# Fitting a nanobody to a bacterial nuclease

How does a binder grip a surface where charged and polar helix side chains lie beside nonpolar strand residues? Covering nonpolar groups is generally favorable, but covering a charge strips away water that a new partner must replace. The target here is a putative nuclease from a predicted bacterial toxin-antitoxin system, and the binder is a nanobody. All structures and outcomes below are computed, not measured.

Target sequence: MKFLIDECLSPDLVLVAQQVGHEAHHLVRIGKAGWKDWNVLRYVADGDFVLVTNNASDFRRLYAVQPLHAGLVIIIPNVGRVVQRQLFKAALDQLAELGEPVNQVLEIDLVGDEVTIGVYDLPVET

Starting nanobody: EVQLVESGGGLVQPGGSLRLSCAASGFTFSDSDMSWVRQAPGKGLEWIGRILTGGLTRYNPSLKSLVTISRDNSKNTLYLQMNSLRAEDTATYYCAKDKMGGRRYSSPEAYDYWGQGTTVTVSS

Numbering runs sequentially along each chain, not by an antibody scheme. Every replacement is in the binder. Each variant is compared with the working design, the best so far, and its replacements are kept only if predicted binding improves.

## D33W and L56H

D33 in CDR1 forms a salt bridge with target K89, and L56 in CDR2 nestles against target Q86, L110, D113 and V115. Does this variant improve on the working design?

Prediction: No, binding declines sharply.

No reliable bound arrangement emerges. Losing a charge pair or making a nonpolar contact more polar could be responsible, but the effects cannot be separated.

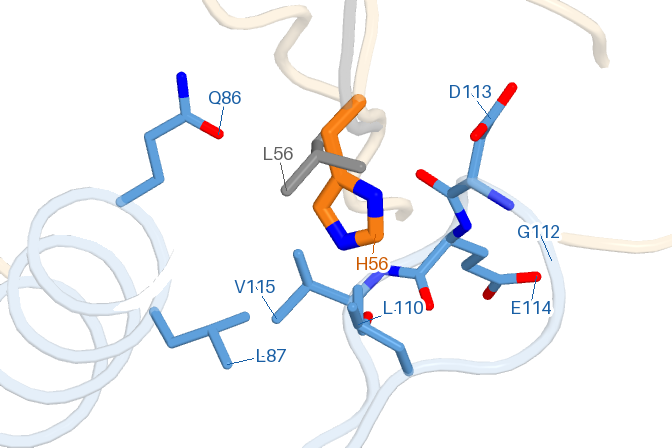
L56H overlaid on the earlier pose near target Q86, L110 and V115, with the old side chain gray, the new one orange and target residues blue. Only one of the repeated predictions is pictured each time, with dashes for its possible hydrogen bonds; only those that persist from model to model count as bonds in the text.

## L56Y and M100S

L56 rests on the patch around target L110 and V115, while M100 in CDR3 only grazes target Q19, V20 and K89. Is this variant worth pursuing?

Prediction: No, it is expected to bind far worse.

The nanobody cannot be placed with confidence. Tyrosine may be too bulky for leucine's place, though M100S could contribute.

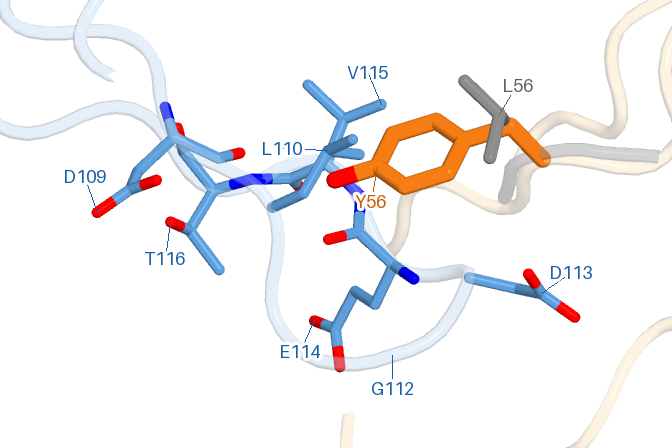
L56Y overlaid on the earlier pose near target L110, D113 and V115.

## R58P and R104G

R58 in CDR2 hydrogen-bonds to target Q94 and lies against target I117. R104 in CDR3 contacts target E97. Would swapping the working design for this variant help?

Prediction: No, it is a setback.

The new contacts are uncertain. Proline cannot supply arginine's hydrogen bond and may distort the CDR2 backbone, while glycine's share is unknown.

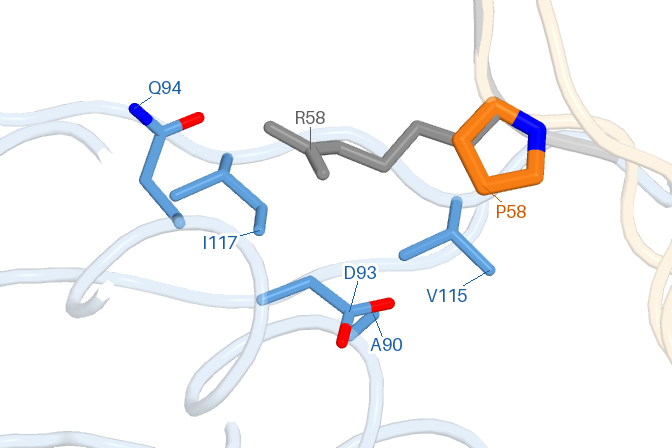
R58P overlaid on the earlier pose near target Q94 and I117.

## R58M and Y105E

R58 reaches target Q94 and I117, while Y105 in CDR3 leans on target E97 and makes a backbone hydrogen bond to it. Does modelled binding go up, go down or stay flat?

Prediction: Down, by a wide margin.

No dependable complex results. Methionine lacks arginine's polar tip, and the new glutamate may repel target E97.

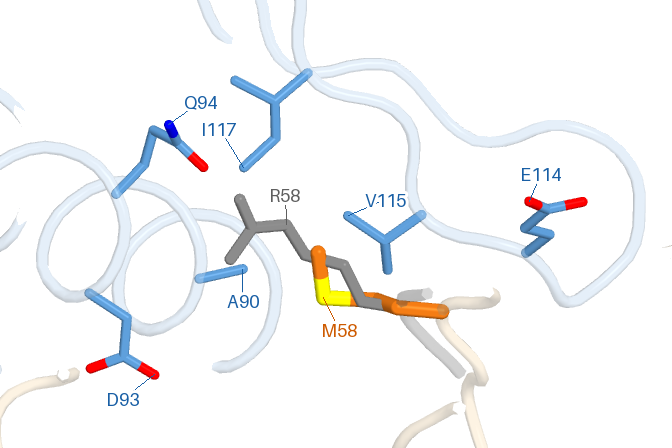
R58M with target D93, Q94 and I117.

## K99Q and Y105K

K99 in CDR3 lightly brushes target K89, and Y105 lies against target E97. Do these replacements make a better predicted binder?

Prediction: No, a worse one.

The binding geometry is unresolved. Lysine might seem suited to an acidic neighbor, but it may not make up for the packing of an aromatic ring. K99Q could also matter.

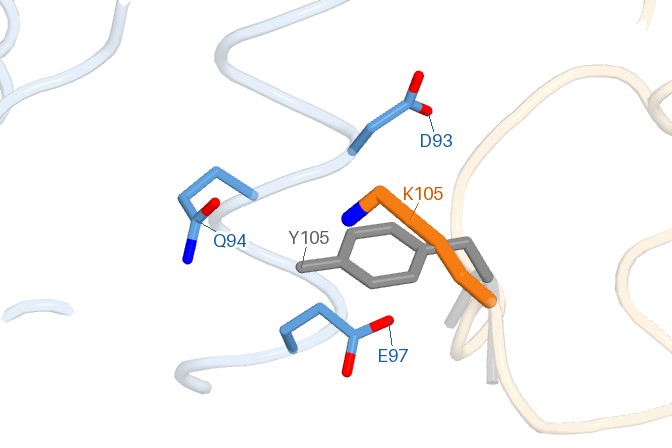
Y105K with target D93, Q94 and E97.

## R58S and Y105I

R58 and Y105 meet the helical target residues Q94 and E97, respectively. Which way does computed affinity move?

Prediction: Steeply downward.

There is no trustworthy pose to inspect. Serine is probably too short to cover arginine's reach, and branched isoleucine may imitate a flat ring poorly.

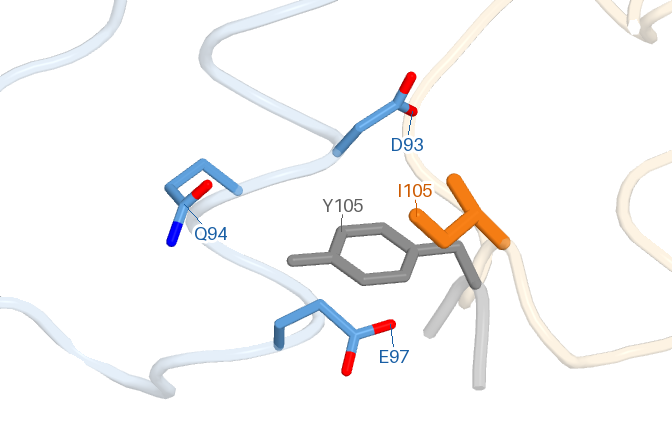
Y105I with target D93, Q94 and E97.

## D33Y and L52H

D33 pairs with target K89, and L52 in CDR2 touches target Q86. Is expected binding stronger than in the working design?

Prediction: No, it is much weaker.

The interface cannot be defined reliably. Tyrosine gives up the salt bridge and histidine changes a nonpolar contact, apparently without adequate compensation.

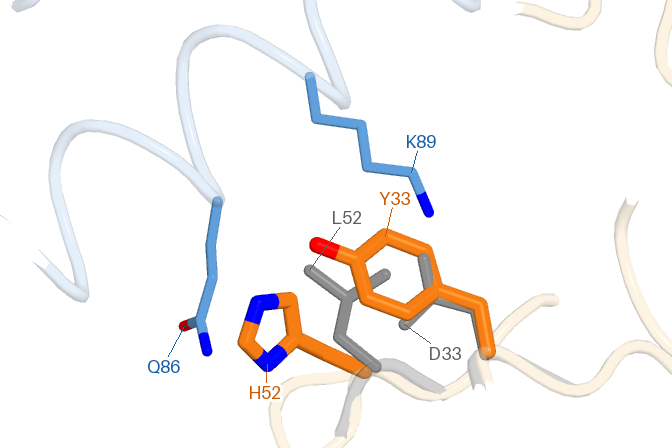
L52H and D33Y overlaid on the earlier pose near target Q86 and K89.

## L56G and Y105K

L56 covers target L110 and V115, while Y105 contacts target E97. Does this variant merit pursuit?

Prediction: No, modelled binding is far poorer.

The nanobody's placement is doubtful. Removing both the leucine side chain and the aromatic ring plausibly loosens packing in separate parts of the site.

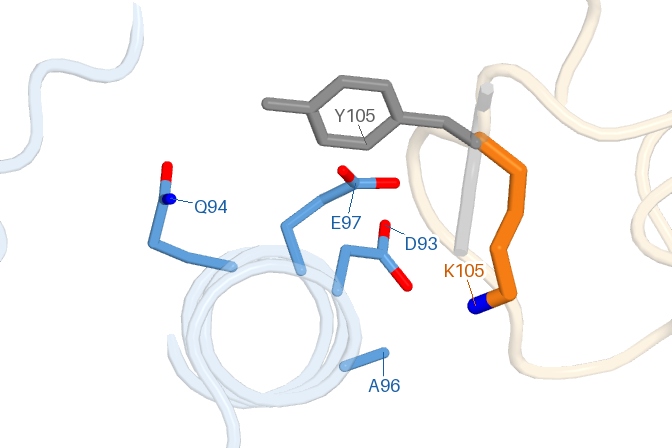
Y105K overlaid on the earlier pose near target D93, A96 and E97.

## L56H and R104Y

L56 sits against target L110 and V115, and R104 against target E97. Would adopting this variant improve the working design?

Prediction: No, it is a large setback.

No convincing pose emerges. Histidine, tyrosine and glycine at binder position 56 all accompany large losses, suggesting that leucine's size and nonpolar character matter, although it is never replaced alone.

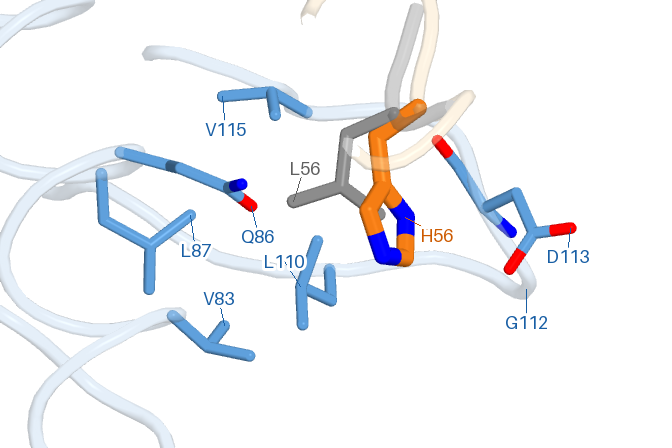
L56H overlaid on the earlier pose near target V83, L110 and V115.

## G101V and S106T

In CDR3, G101 skims target V20, K89 and D93, and S106 makes a backbone hydrogen bond to target E97. Is predicted binding up, down or flat?

Prediction: Down.

V101 only grazes target V20, and T106 brushes target E97 without the hydrogen bond. Binder G102 also loses its backbone bond to target D93. The branched side chains may push the loop out of register.

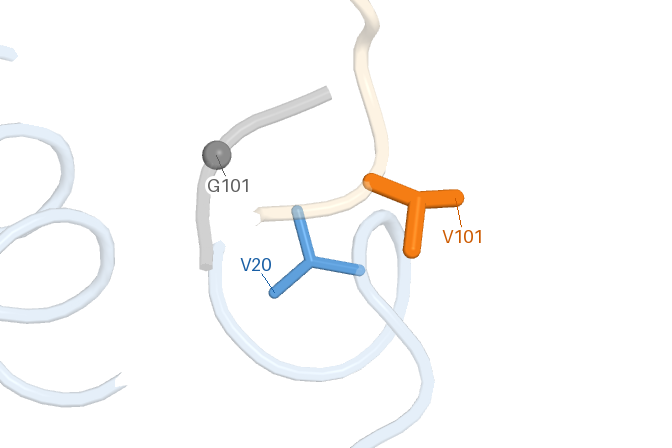
G101V near target V20, with the old binder overlaid on the new pose.

## D33E and R104P

D33 forms its salt bridge with target K89, and R104 rests on target E97. Is this variant expected to be a better binder?

Prediction: Yes, it is.

E33 keeps the salt bridge, though it approaches the like charge of target D93. P104 packs against target A96 as well as E97. Glutamate's reach or proline's compact, rigid ring may explain the gain. Both replacements enter the working design.

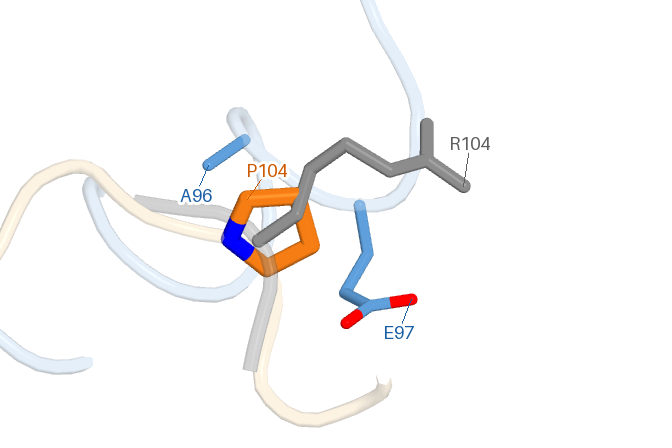
R104P with target A96 and E97.

## L52Y and T57V

L52 touches target Q86, while T57 in CDR2 pairs backbone to backbone with target D113 and V115. In which direction does modelled affinity move?

Prediction: Upward.

Y52 spreads across target Q86, K89 and A90 and hydrogen-bonds to target D93, while V57 preserves the backbone pairing. Binder G54 and L56 gain backbone hydrogen bonds to target Q86, and binder E33 no longer sits close to target D93. A ring with a polar tip plausibly suits this helix, though valine may also help by favoring an extended backbone. Both replacements are kept.

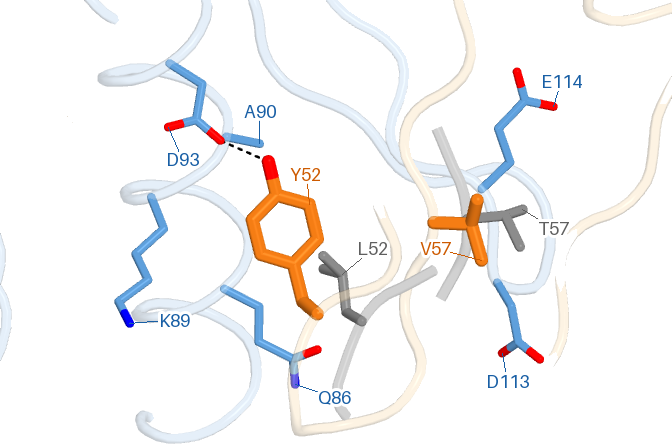
L52Y and T57V with target Q86, K89, A90, D93 and D113.

## E33W and P104G

E33 lies against target K89 and forms a salt bridge with it, while P104 now contacts target A96. Does computed binding improve over the working design?

Prediction: Yes, it improves.

W33 packs against target Q86 and K89, and G104 makes a backbone hydrogen bond to target D93. Binder T53 and G102 gain hydrogen bonds to target Q86 and K89, respectively, and binder R103 reaches target V20. Binder Y52 gives up its contacts with target K89, A90 and D93.

Aromatic packing and a more flexible loop may outweigh these losses. W33 and G104 each appear in an earlier unfavorable variant, so their partner replacements or the surrounding sequence probably matter. Both are carried forward.

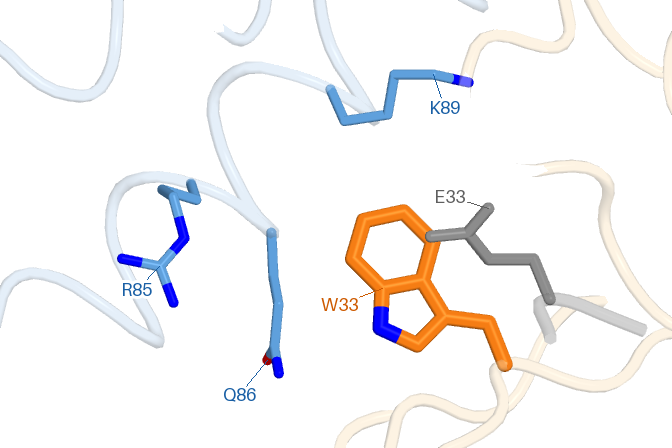
E33W with target R85, Q86 and K89.

## R58E and G104Y

R58 hydrogen-bonds to target Q94 and lies across target V115 and I117. G104 has its backbone bond to target D93. Is this variant worth taking further?

Prediction: No, it is expected to bind far worse.

E58 touches target A90 and sits near target D93, which probably repels it. Y104 contacts target V20 and A96 but lacks the backbone bond. Binder G102 and R103 lose their hold on target K89 and V20, suggesting that the ring displaces the loop.

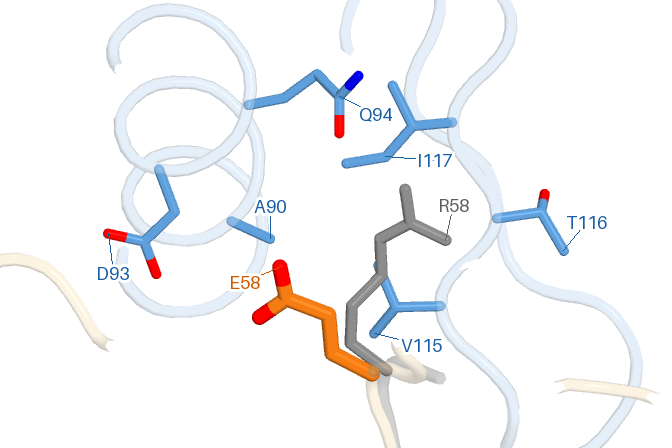
R58E with target A90, D93, Q94 and I117.

## G101E and G104I

G101 makes only glancing contact with target Q19 and V20, while G104 bonds to target D93. Do these replacements yield a better predicted binder?

Prediction: No, a much worse one.

No reliable contacts can be assigned. Glycine allows tight backbone turns, so larger residues may prevent the shape CDR3 needs.

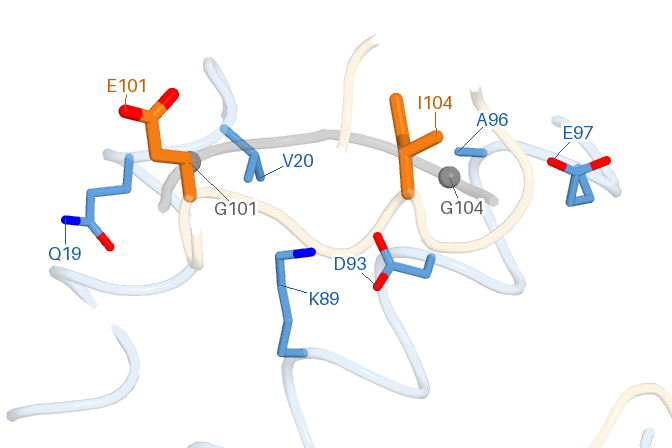
G104I and G101E overlaid on the earlier pose near target V20, K89, D93 and A96.

## L56H and R103W

L56 now fits against target V83, L110, D113 and V115, and R103 in CDR3 touches target V20. Which way does expected affinity go?

Prediction: Sharply downward.

The bound arrangement is uncertain. The result matches the other L56H variants, again suggesting a poor fit for histidine, and says little about W103 alone.

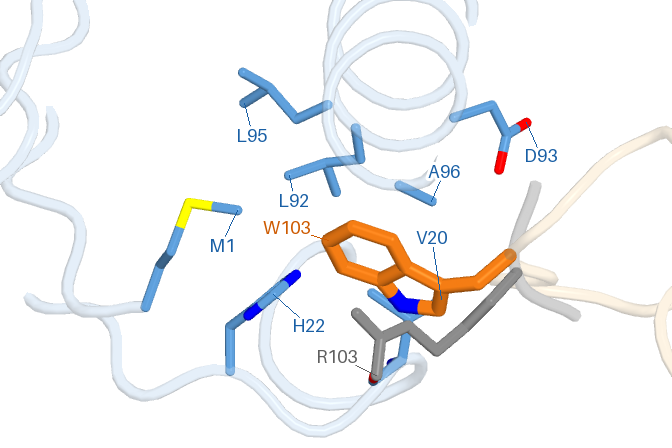
R103W overlaid on the earlier pose near target V20, H22 and A96.

## The resulting design

The best design is the E33W and P104G variant, which differs from the start by D33W, L52Y, T57V and R104G. It is predicted to bind far better than the start, with a confidently modelled interface.

Final nanobody: EVQLVESGGGLVQPGGSLRLSCAASGFTFSDSWMSWVRQAPGKGLEWIGRIYTGGLVRYNPSLKSLVTISRDNSKNTLYLQMNSLRAEDTATYYCAKDKMGGRGYSSPEAYDYWGQGTTVTVSS

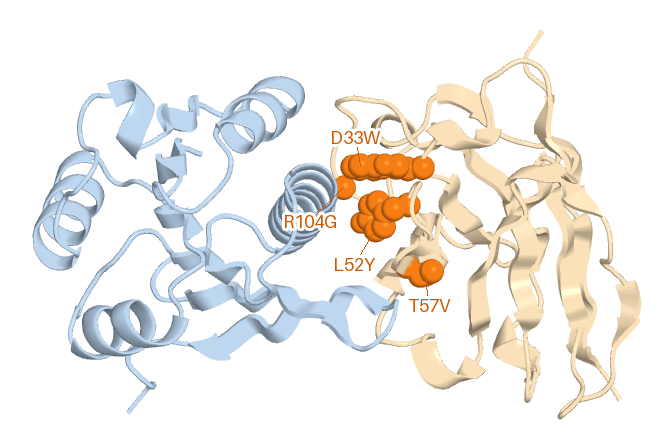
The final complex, with the target pale blue, the binder pale orange and side chains that differ from the start as orange spheres.

## What this target wants from a binder

Because replacements come in pairs, preferences at single positions are inferences. Along the target strands, the predictions favor a medium-sized nonpolar side chain at binder position 56 and backbone pairing from V57 to target D113 and V115. They also favor the long, positive R58, which spans target Q94, V115 and I117. Binder Y59 and framework K64 engage target E114, though neither is varied.

Along the helical face, the predictions favor aromatic W33 and Y52 against target Q86, with W33 also covering target K89, and Y105 against target D93 and E97. Binder R50 supplies a salt bridge to target D93, and T53 a hydrogen bond to target Q86. Glycines at binder positions 101, 102 and 104 appear to let CDR3 approach closely enough for backbone hydrogen bonds.

The predictions argue against replacing binder L56 with a ring or glycine, shortening R58 or reversing its charge, removing the Y105 ring, and crowding positions 101 and 104 with bulky or branched side chains.